# Substitutions in a minibinder against phosphoribosyl-ATP pyrophosphatase

Target, a bacterial phosphoribosyl-ATP pyrophosphatase: MTEPLDPLMRLMQTLAERAETRPSGSYTTKLMEGGAAKIGQKVREEAEELIEAALETGDTGRAHFVYEAADLVYHTLVLLAWKGVDLTEVAAELARREGTSGLVEKASRKTNHNSSEK

Starting minibinder, 64 residues: MSEERRRRRKEELIAALAAARRAGSRELLGMYAQGWLIVHLGASEEDDRRYERLMEEFARRLAQ

Predicted complex (target, then binder):
Amino acid sequence: MTEPLDPLMRLMQTLAERAETRPSGSYTTKLMEGGAAKIGQKVREEAEELIEAALETGDTGRAHFVYEAADLVYHTLVLLAWKGVDLTEVAAELARREGTSGLVEKASRKTNHNSSEK
Amino acid sequence: MSEERRRRRKEELIAALAAARRAGSRELLGMYAQGWLIVHLGASEEDDRRYERLMEEFARRLAQ
Repeated sequence: MTEPLDPLMRLMQTLAERAETRPSGSYTTKLMEGGAAKIGQKVREEAEELIEAALETGDTGRAHFVYEAADLVYHTLVLLAWKGVDLTEVAAELARREGTSGLVEKASRKTNHNSSEK
Repeated sequence: MSEERRRRRKEELIAALAAARRAGSRELLGMYAQGWLIVHLGASEEDDRRYERLMEEFARRLAQ
């Protein structure tokens, strides 16, 4: 079974390639050519649709919510690709935050004398 | 692809996802995902035809 994050990495790789190749007729190319303004407009739109879908019930509402969540992620990755920021940079930042939180807690428990919190 | 066609295909894909999940079918989920990729990454008239055939096959399998 493919790891849950593998599809995100594969999509990110494809979008990074599309930022360079820009095949004519592709929706992704249209977004890339519109730049941050066009892509940002879609990010805002998909975020709003995701929030609206969160209030829907039943199997259809759940499917709609999952669809909009994936589309928001897609448009965010398009913006990253347009900017030239790889998804691994975002992942590293999140990992840093998680590790820092754990280090602060661990240092606080071990000693007050040698606090590295400063 | 026109904005009207994109909108229609979005509605089709949301319905397909709901149906595939209700059926518990990996095959139907895979077909939905392929359709999604064509809509977002496809570029050619051949890709448009692939989407149409894919959705026809989806409906056919769902009816079984």

The site lay mainly along the target helix running through A63, H64, V66, Y67, D71 and Y74. The binder's first helix covered the stretch from target D59 to E68 and also reached E46 and E49. Its second helix and the following loop met target Y67, D71 and Y74, along with T14, R18 and the segment from S26 to T28.

All structures and binding outcomes described here were computed, and none was measured. Each round made a substitution in the incumbent, the best design up to that point.

## Round 1: I14L

I14L, in the first helix, scored far below the starting design. Isoleucine had rested against target H64 and Y67, whereas the leucine variant could not be placed reliably on the target. The two side chains are isomers, so branching may have mattered, but there were no dependable new contacts to confirm this.

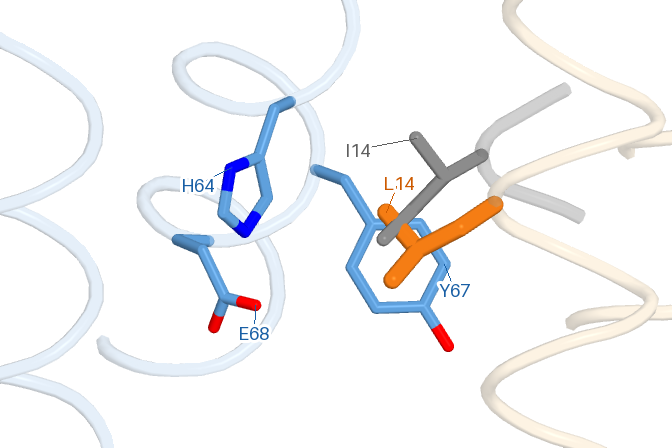
I14L beside target H64, Y67 and E68, with the old side chain in gray, the new one in orange and target residues in blue. Only one of the repeated predictions is pictured each time, with dashes for its possible hydrogen bonds; the description keeps to bonds found in a majority of the models.

## Round 2: Y32L

Predicted binding was reduced by Y32L in the second helix. The binder's tyrosine had leaned on target Y67, and leucine found no lasting partner. The shorter side chain probably could not span the distance that the ring had covered.

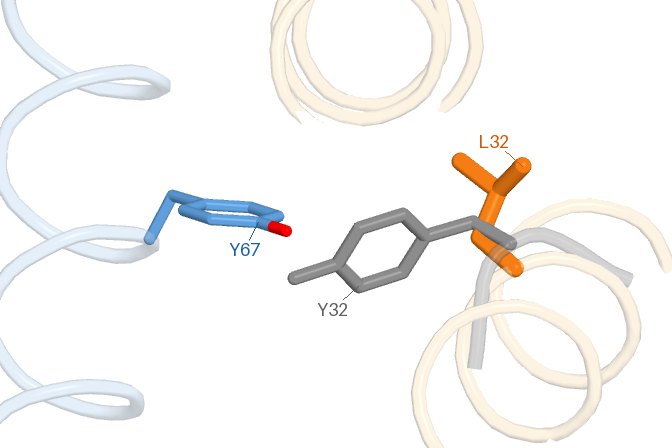
Y32L with target Y67.

## Round 3: R21M

R21M was computed to be favorable and became the incumbent. In the first helix, arginine had held a positive charge close to target R62. Methionine instead lay against R62 and A63. The gain plausibly came from both removing the repulsion and supplying a flexible, nonpolar chain suited to an alanine and the aliphatic part of an arginine.

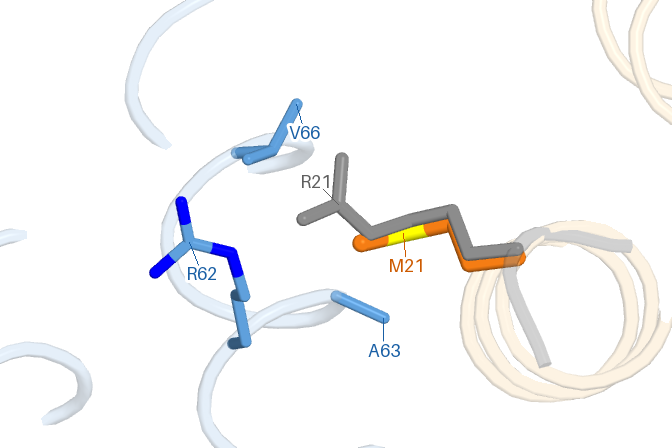
R21M with target R62, A63 and V66.

## Round 4: L17Y

L17Y, in the first helix, was expected to reduce affinity sharply. Tyrosine still met target A63 and V66, as leucine had, but binder R22 lost its salt bridge to target D59 and binder H40 lost contact with target Y27. These wider losses suggested that the bulky ring shifted the binder in the site.

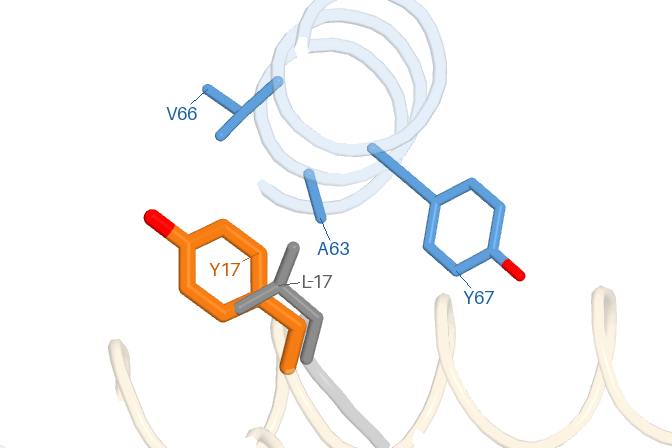
L17Y with target A63, V66 and Y67.

## Round 5: H40K

With H40K in the second helix, predicted binding improved, and the substitution was carried forward. Lysine preserved histidine's contacts with target Y27 and Y74 and the backbone hydrogen bond to T28. The hydrogen bond to target D71 became a salt bridge, and a further hydrogen bond joined the main chains of binder K40 and target T28. Lysine apparently suited this spot by offering methylene groups to the rings and a full positive charge to the carboxylate.

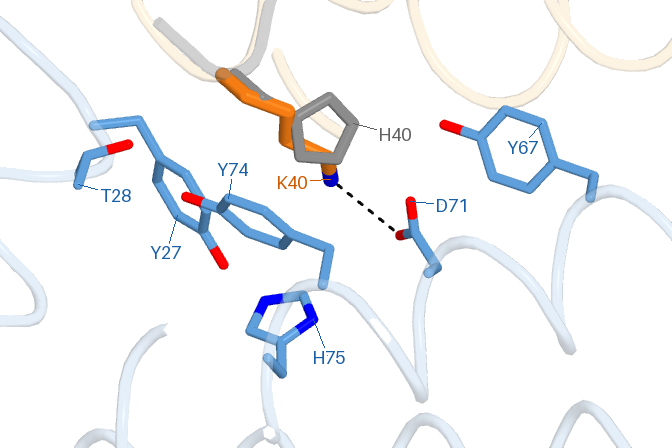
H40K with target Y27, T28, D71 and Y74.

## Round 6: K10Q

K10Q scored below the incumbent. This first-helix lysine had formed salt bridges with target E46, E49 and E68 while lying along Y67. Glutamine kept only the Y67 contact, and a new backbone hydrogen bond between binder M1 and target K30 did not make up the difference. A neutral amide was probably a poor substitute for a cation among these acidic residues.

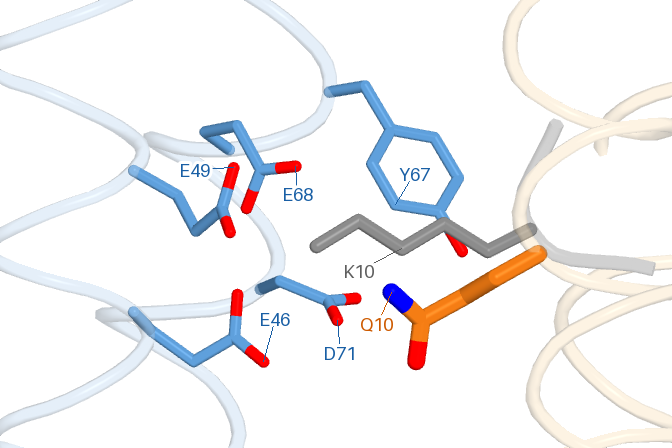
K10Q with target E46, E49, Y67 and E68.

## Round 7: A43I

In the loop after the second helix, A43I was computed to be unfavorable. Alanine had sat against target S26, while isoleucine touched P23 instead. The main-chain hydrogen bond between binder K40 and target T28 also disappeared, suggesting that the larger residue disturbed the close approach of the two backbones.

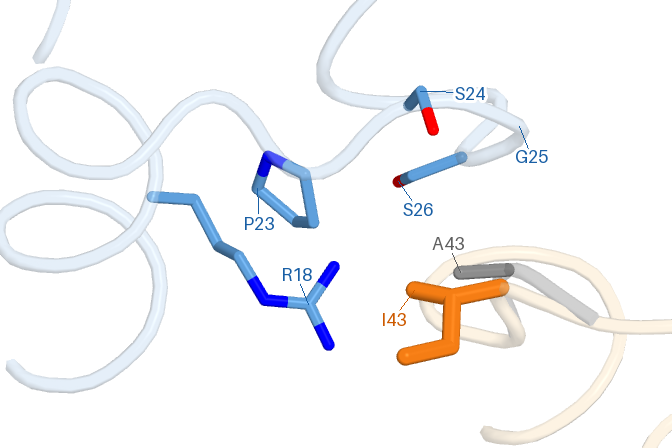
A43I with target R18 and P23 through S26.

## Round 8: W36N

W36N left predicted binding essentially unchanged, and the incumbent stayed. From the second helix, tryptophan had contacted target Y67 and Y74 and hydrogen-bonded to D71. Asparagine made only a hydrogen bond to Y67, while binder L13 and L41 parted from target Y67 and T14, respectively. The new bond may have compensated in part, but the contacts did not explain why these losses cost so little.

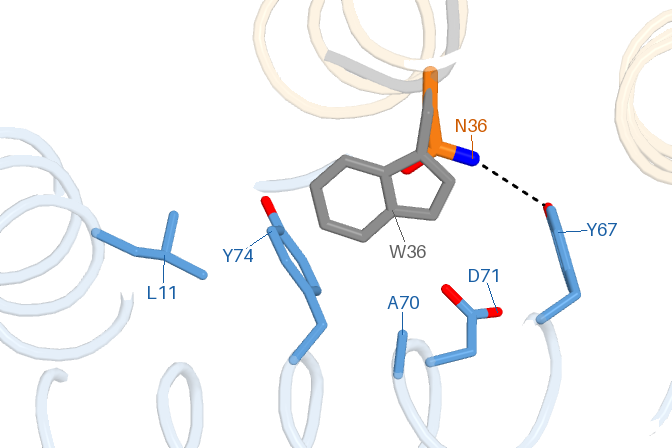
W36N with target Y67, D71 and Y74.

## Round 9: V39H

V39H scored about level with the incumbent and was not adopted. Valine, in the second helix, had only grazed target Y27, and histidine merely brushed Y27 and Y67. Neither side chain seemed engaged enough for its chemistry to matter.

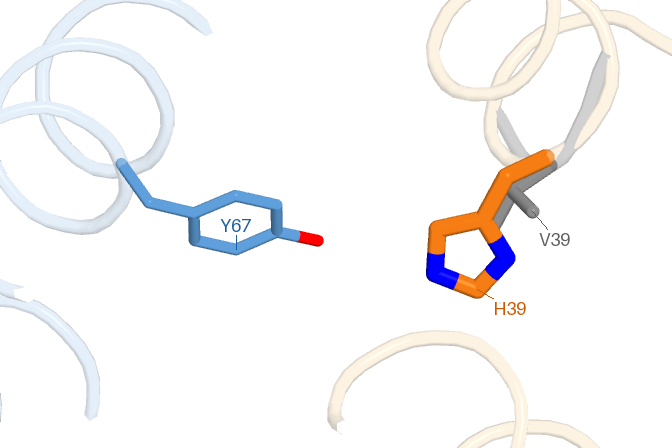
V39H with target Y67.

## Round 10: L17V

Predicted binding was greatly reduced by L17V. In the incumbent, leucine reached target A63, V66 and Y67, but valine reached only A63. Taken with the tyrosine result, this pointed to a nonpolar patch with a narrow tolerance for size and shape. Valine's lower helix propensity may have added to the cost.

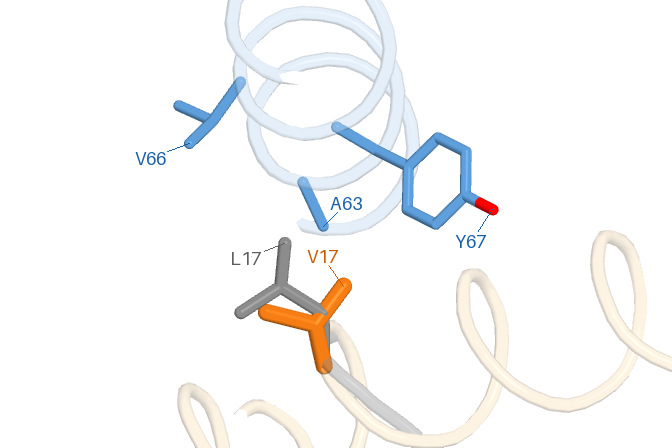
L17V with target A63, V66 and Y67.

## Round 11: W36Y

W36Y was expected to enhance affinity and gave a new incumbent. Like tryptophan, tyrosine nestled against target Y67 and Y74 and hydrogen-bonded to D71, although binder L41 lost its contact with target T14. The smaller ring may have presented its donor to the carboxylate at a better angle, but the unchanged partners left the reason open.

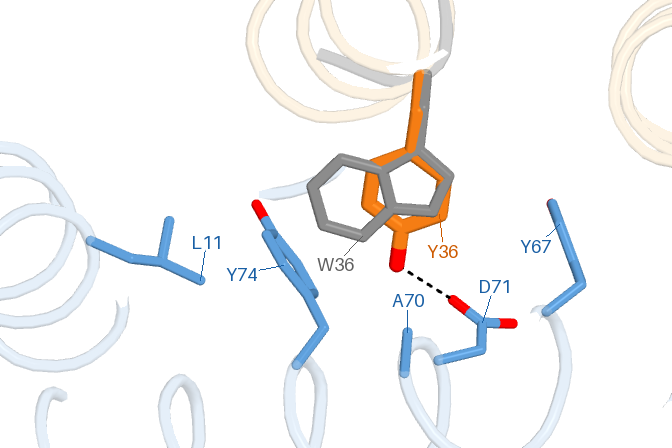
W36Y with target Y67, A70, D71 and Y74.

## Round 12: L54I

L54I was computed to be roughly neutral, so leucine was retained. Neither residue at this third-helix position made sustained contact with the target, which was consistent with the lack of effect.

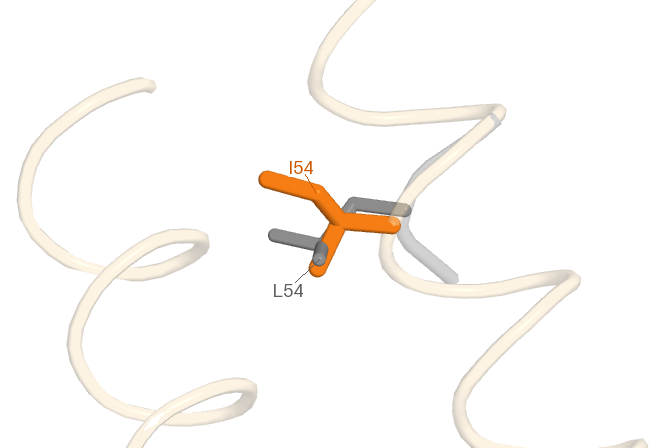
L54I, with no target residue near enough to be drawn.

## Round 13: Y36M

Y36M scored far below the incumbent. Methionine still touched target Y67 but gave up tyrosine's contact with Y74 and its hydrogen bond to D71. Loss of the ring alone was an unlikely explanation, since asparagine had matched tryptophan. Of the residues tried here, only methionine formed no hydrogen bond with the target, which suggested that a polar group mattered.

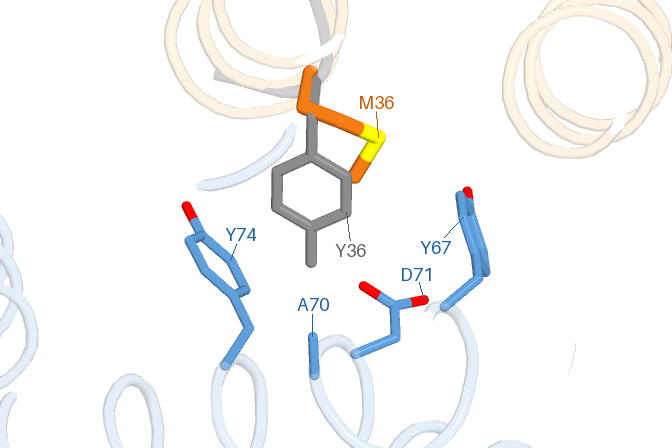
Y36M with target Y67, A70, D71 and Y74.

## Round 14: L17R

L17R was expected to hurt binding badly. Arginine kept leucine's contacts with target A63 and V66 but not Y67. Binder M21 came away from target R62 and A63, and binder Y32 from target Y67. New contacts of binder I14, A18 and L41 with target A63, D59 and T14, respectively, did not compensate. A long, charged side chain on this nonpolar patch appeared to force a poorer arrangement.

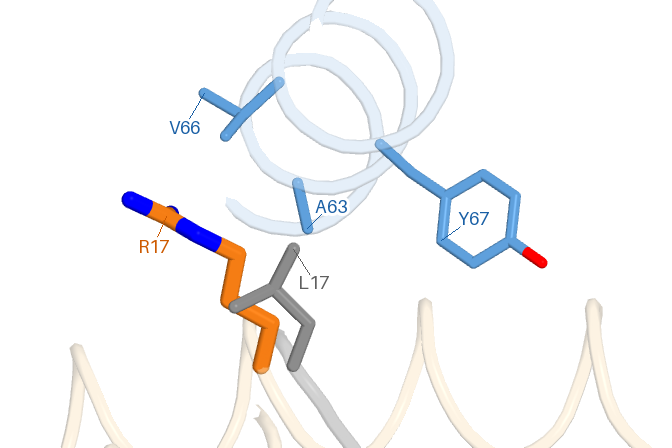
L17R with target A63, V66 and Y67.

## Round 15: K40I

K40I reduced predicted binding. Isoleucine maintained the backbone hydrogen bonds to target T28 and the contact with Y74, but lost Y27 and the salt bridge to D71. Binder Y36 also separated from target Y74. Binder K10 gained a salt bridge to target E46 and binder L41 regained target T14, yet these apparently could not replace lysine's reach and charge.

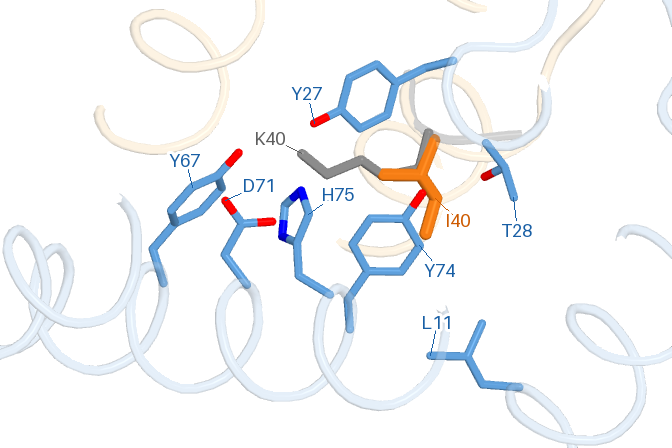
K40I with target Y27, T28, D71 and Y74.

## Round 16: G42V

The loop substitution G42V was computed to be strongly unfavorable. Glycine had lightly skimmed target G25, S26 and Y27, whereas valine held no stable contact. Binder R6 lost target Y27, and binder Y36 lost target Y74. Glycine allows tight turns and close approaches that valine resists, so its value probably lay in shaping the loop.

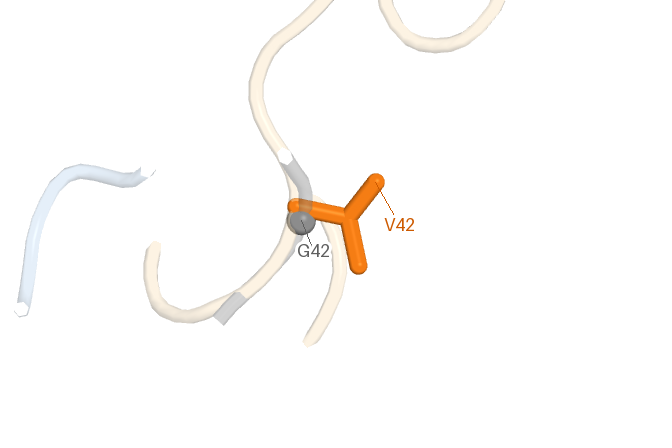
G42V, with no target residue near enough to be drawn.

## Round 17: M21V

M21V was expected to reduce affinity by a wide margin. Methionine had lain against target R62 and A63, and valine made no persistent contact. Valine is also uncharged, so avoiding repulsion seemed insufficient: the position probably needed length as well.

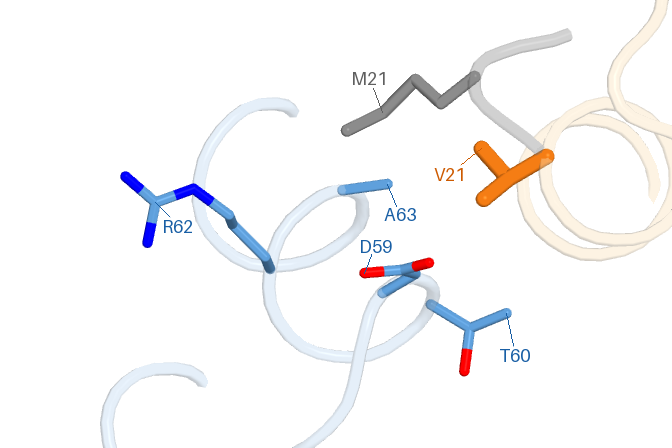
M21V with target D59, T60, R62 and A63.

## The final design: R21M/W36Y/H40K

The best design overall carried R21M/W36Y/H40K. It scored far above the starting design, and its interface was predicted with confidence.

Final sequence: MSEERRRRRKEELIAALAAAMRAGSRELLGMYAQGYLIVKLGASEEDDRRYERLMEEFARRLAQ

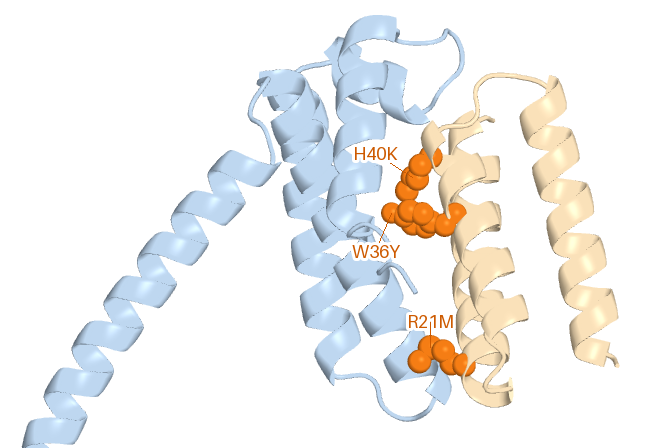
The final complex, with the target in pale blue, the binder in pale orange and the side chains changed by R21M/W36Y/H40K as orange spheres.

## What the target favored

On the binder's first helix, the predictions favored closely fitted nonpolar side chains: I14 against target H64 and Y67, L17 against A63, V66 and Y67, and the long, neutral M21 against R62 and A63. They also favored a cation at binder position 10, facing target E49 and E68. Binder R6 and R22 met target Y27 and D59, respectively, but were never varied.

On the second helix, the preferred residues were an aromatic Y32 beside target Y67, a hydrogen-bonding Y36 reaching target D71 among the tyrosine rings, and a positively charged K40 paired with the same aspartate. The following binder loop fared best with the small G42 and A43, while positions 39 and 54 were indifferent to the substitutions tried.

The predictions argued against a positive charge next to target R62, leucine at binder position 14, and a smaller, bulkier or charged residue at 17. They likewise disfavored shorter side chains at binder positions 21 and 32, loss of charge at 10 or 40, loss of hydrogen bonding at 36, and branched bulk in the loop.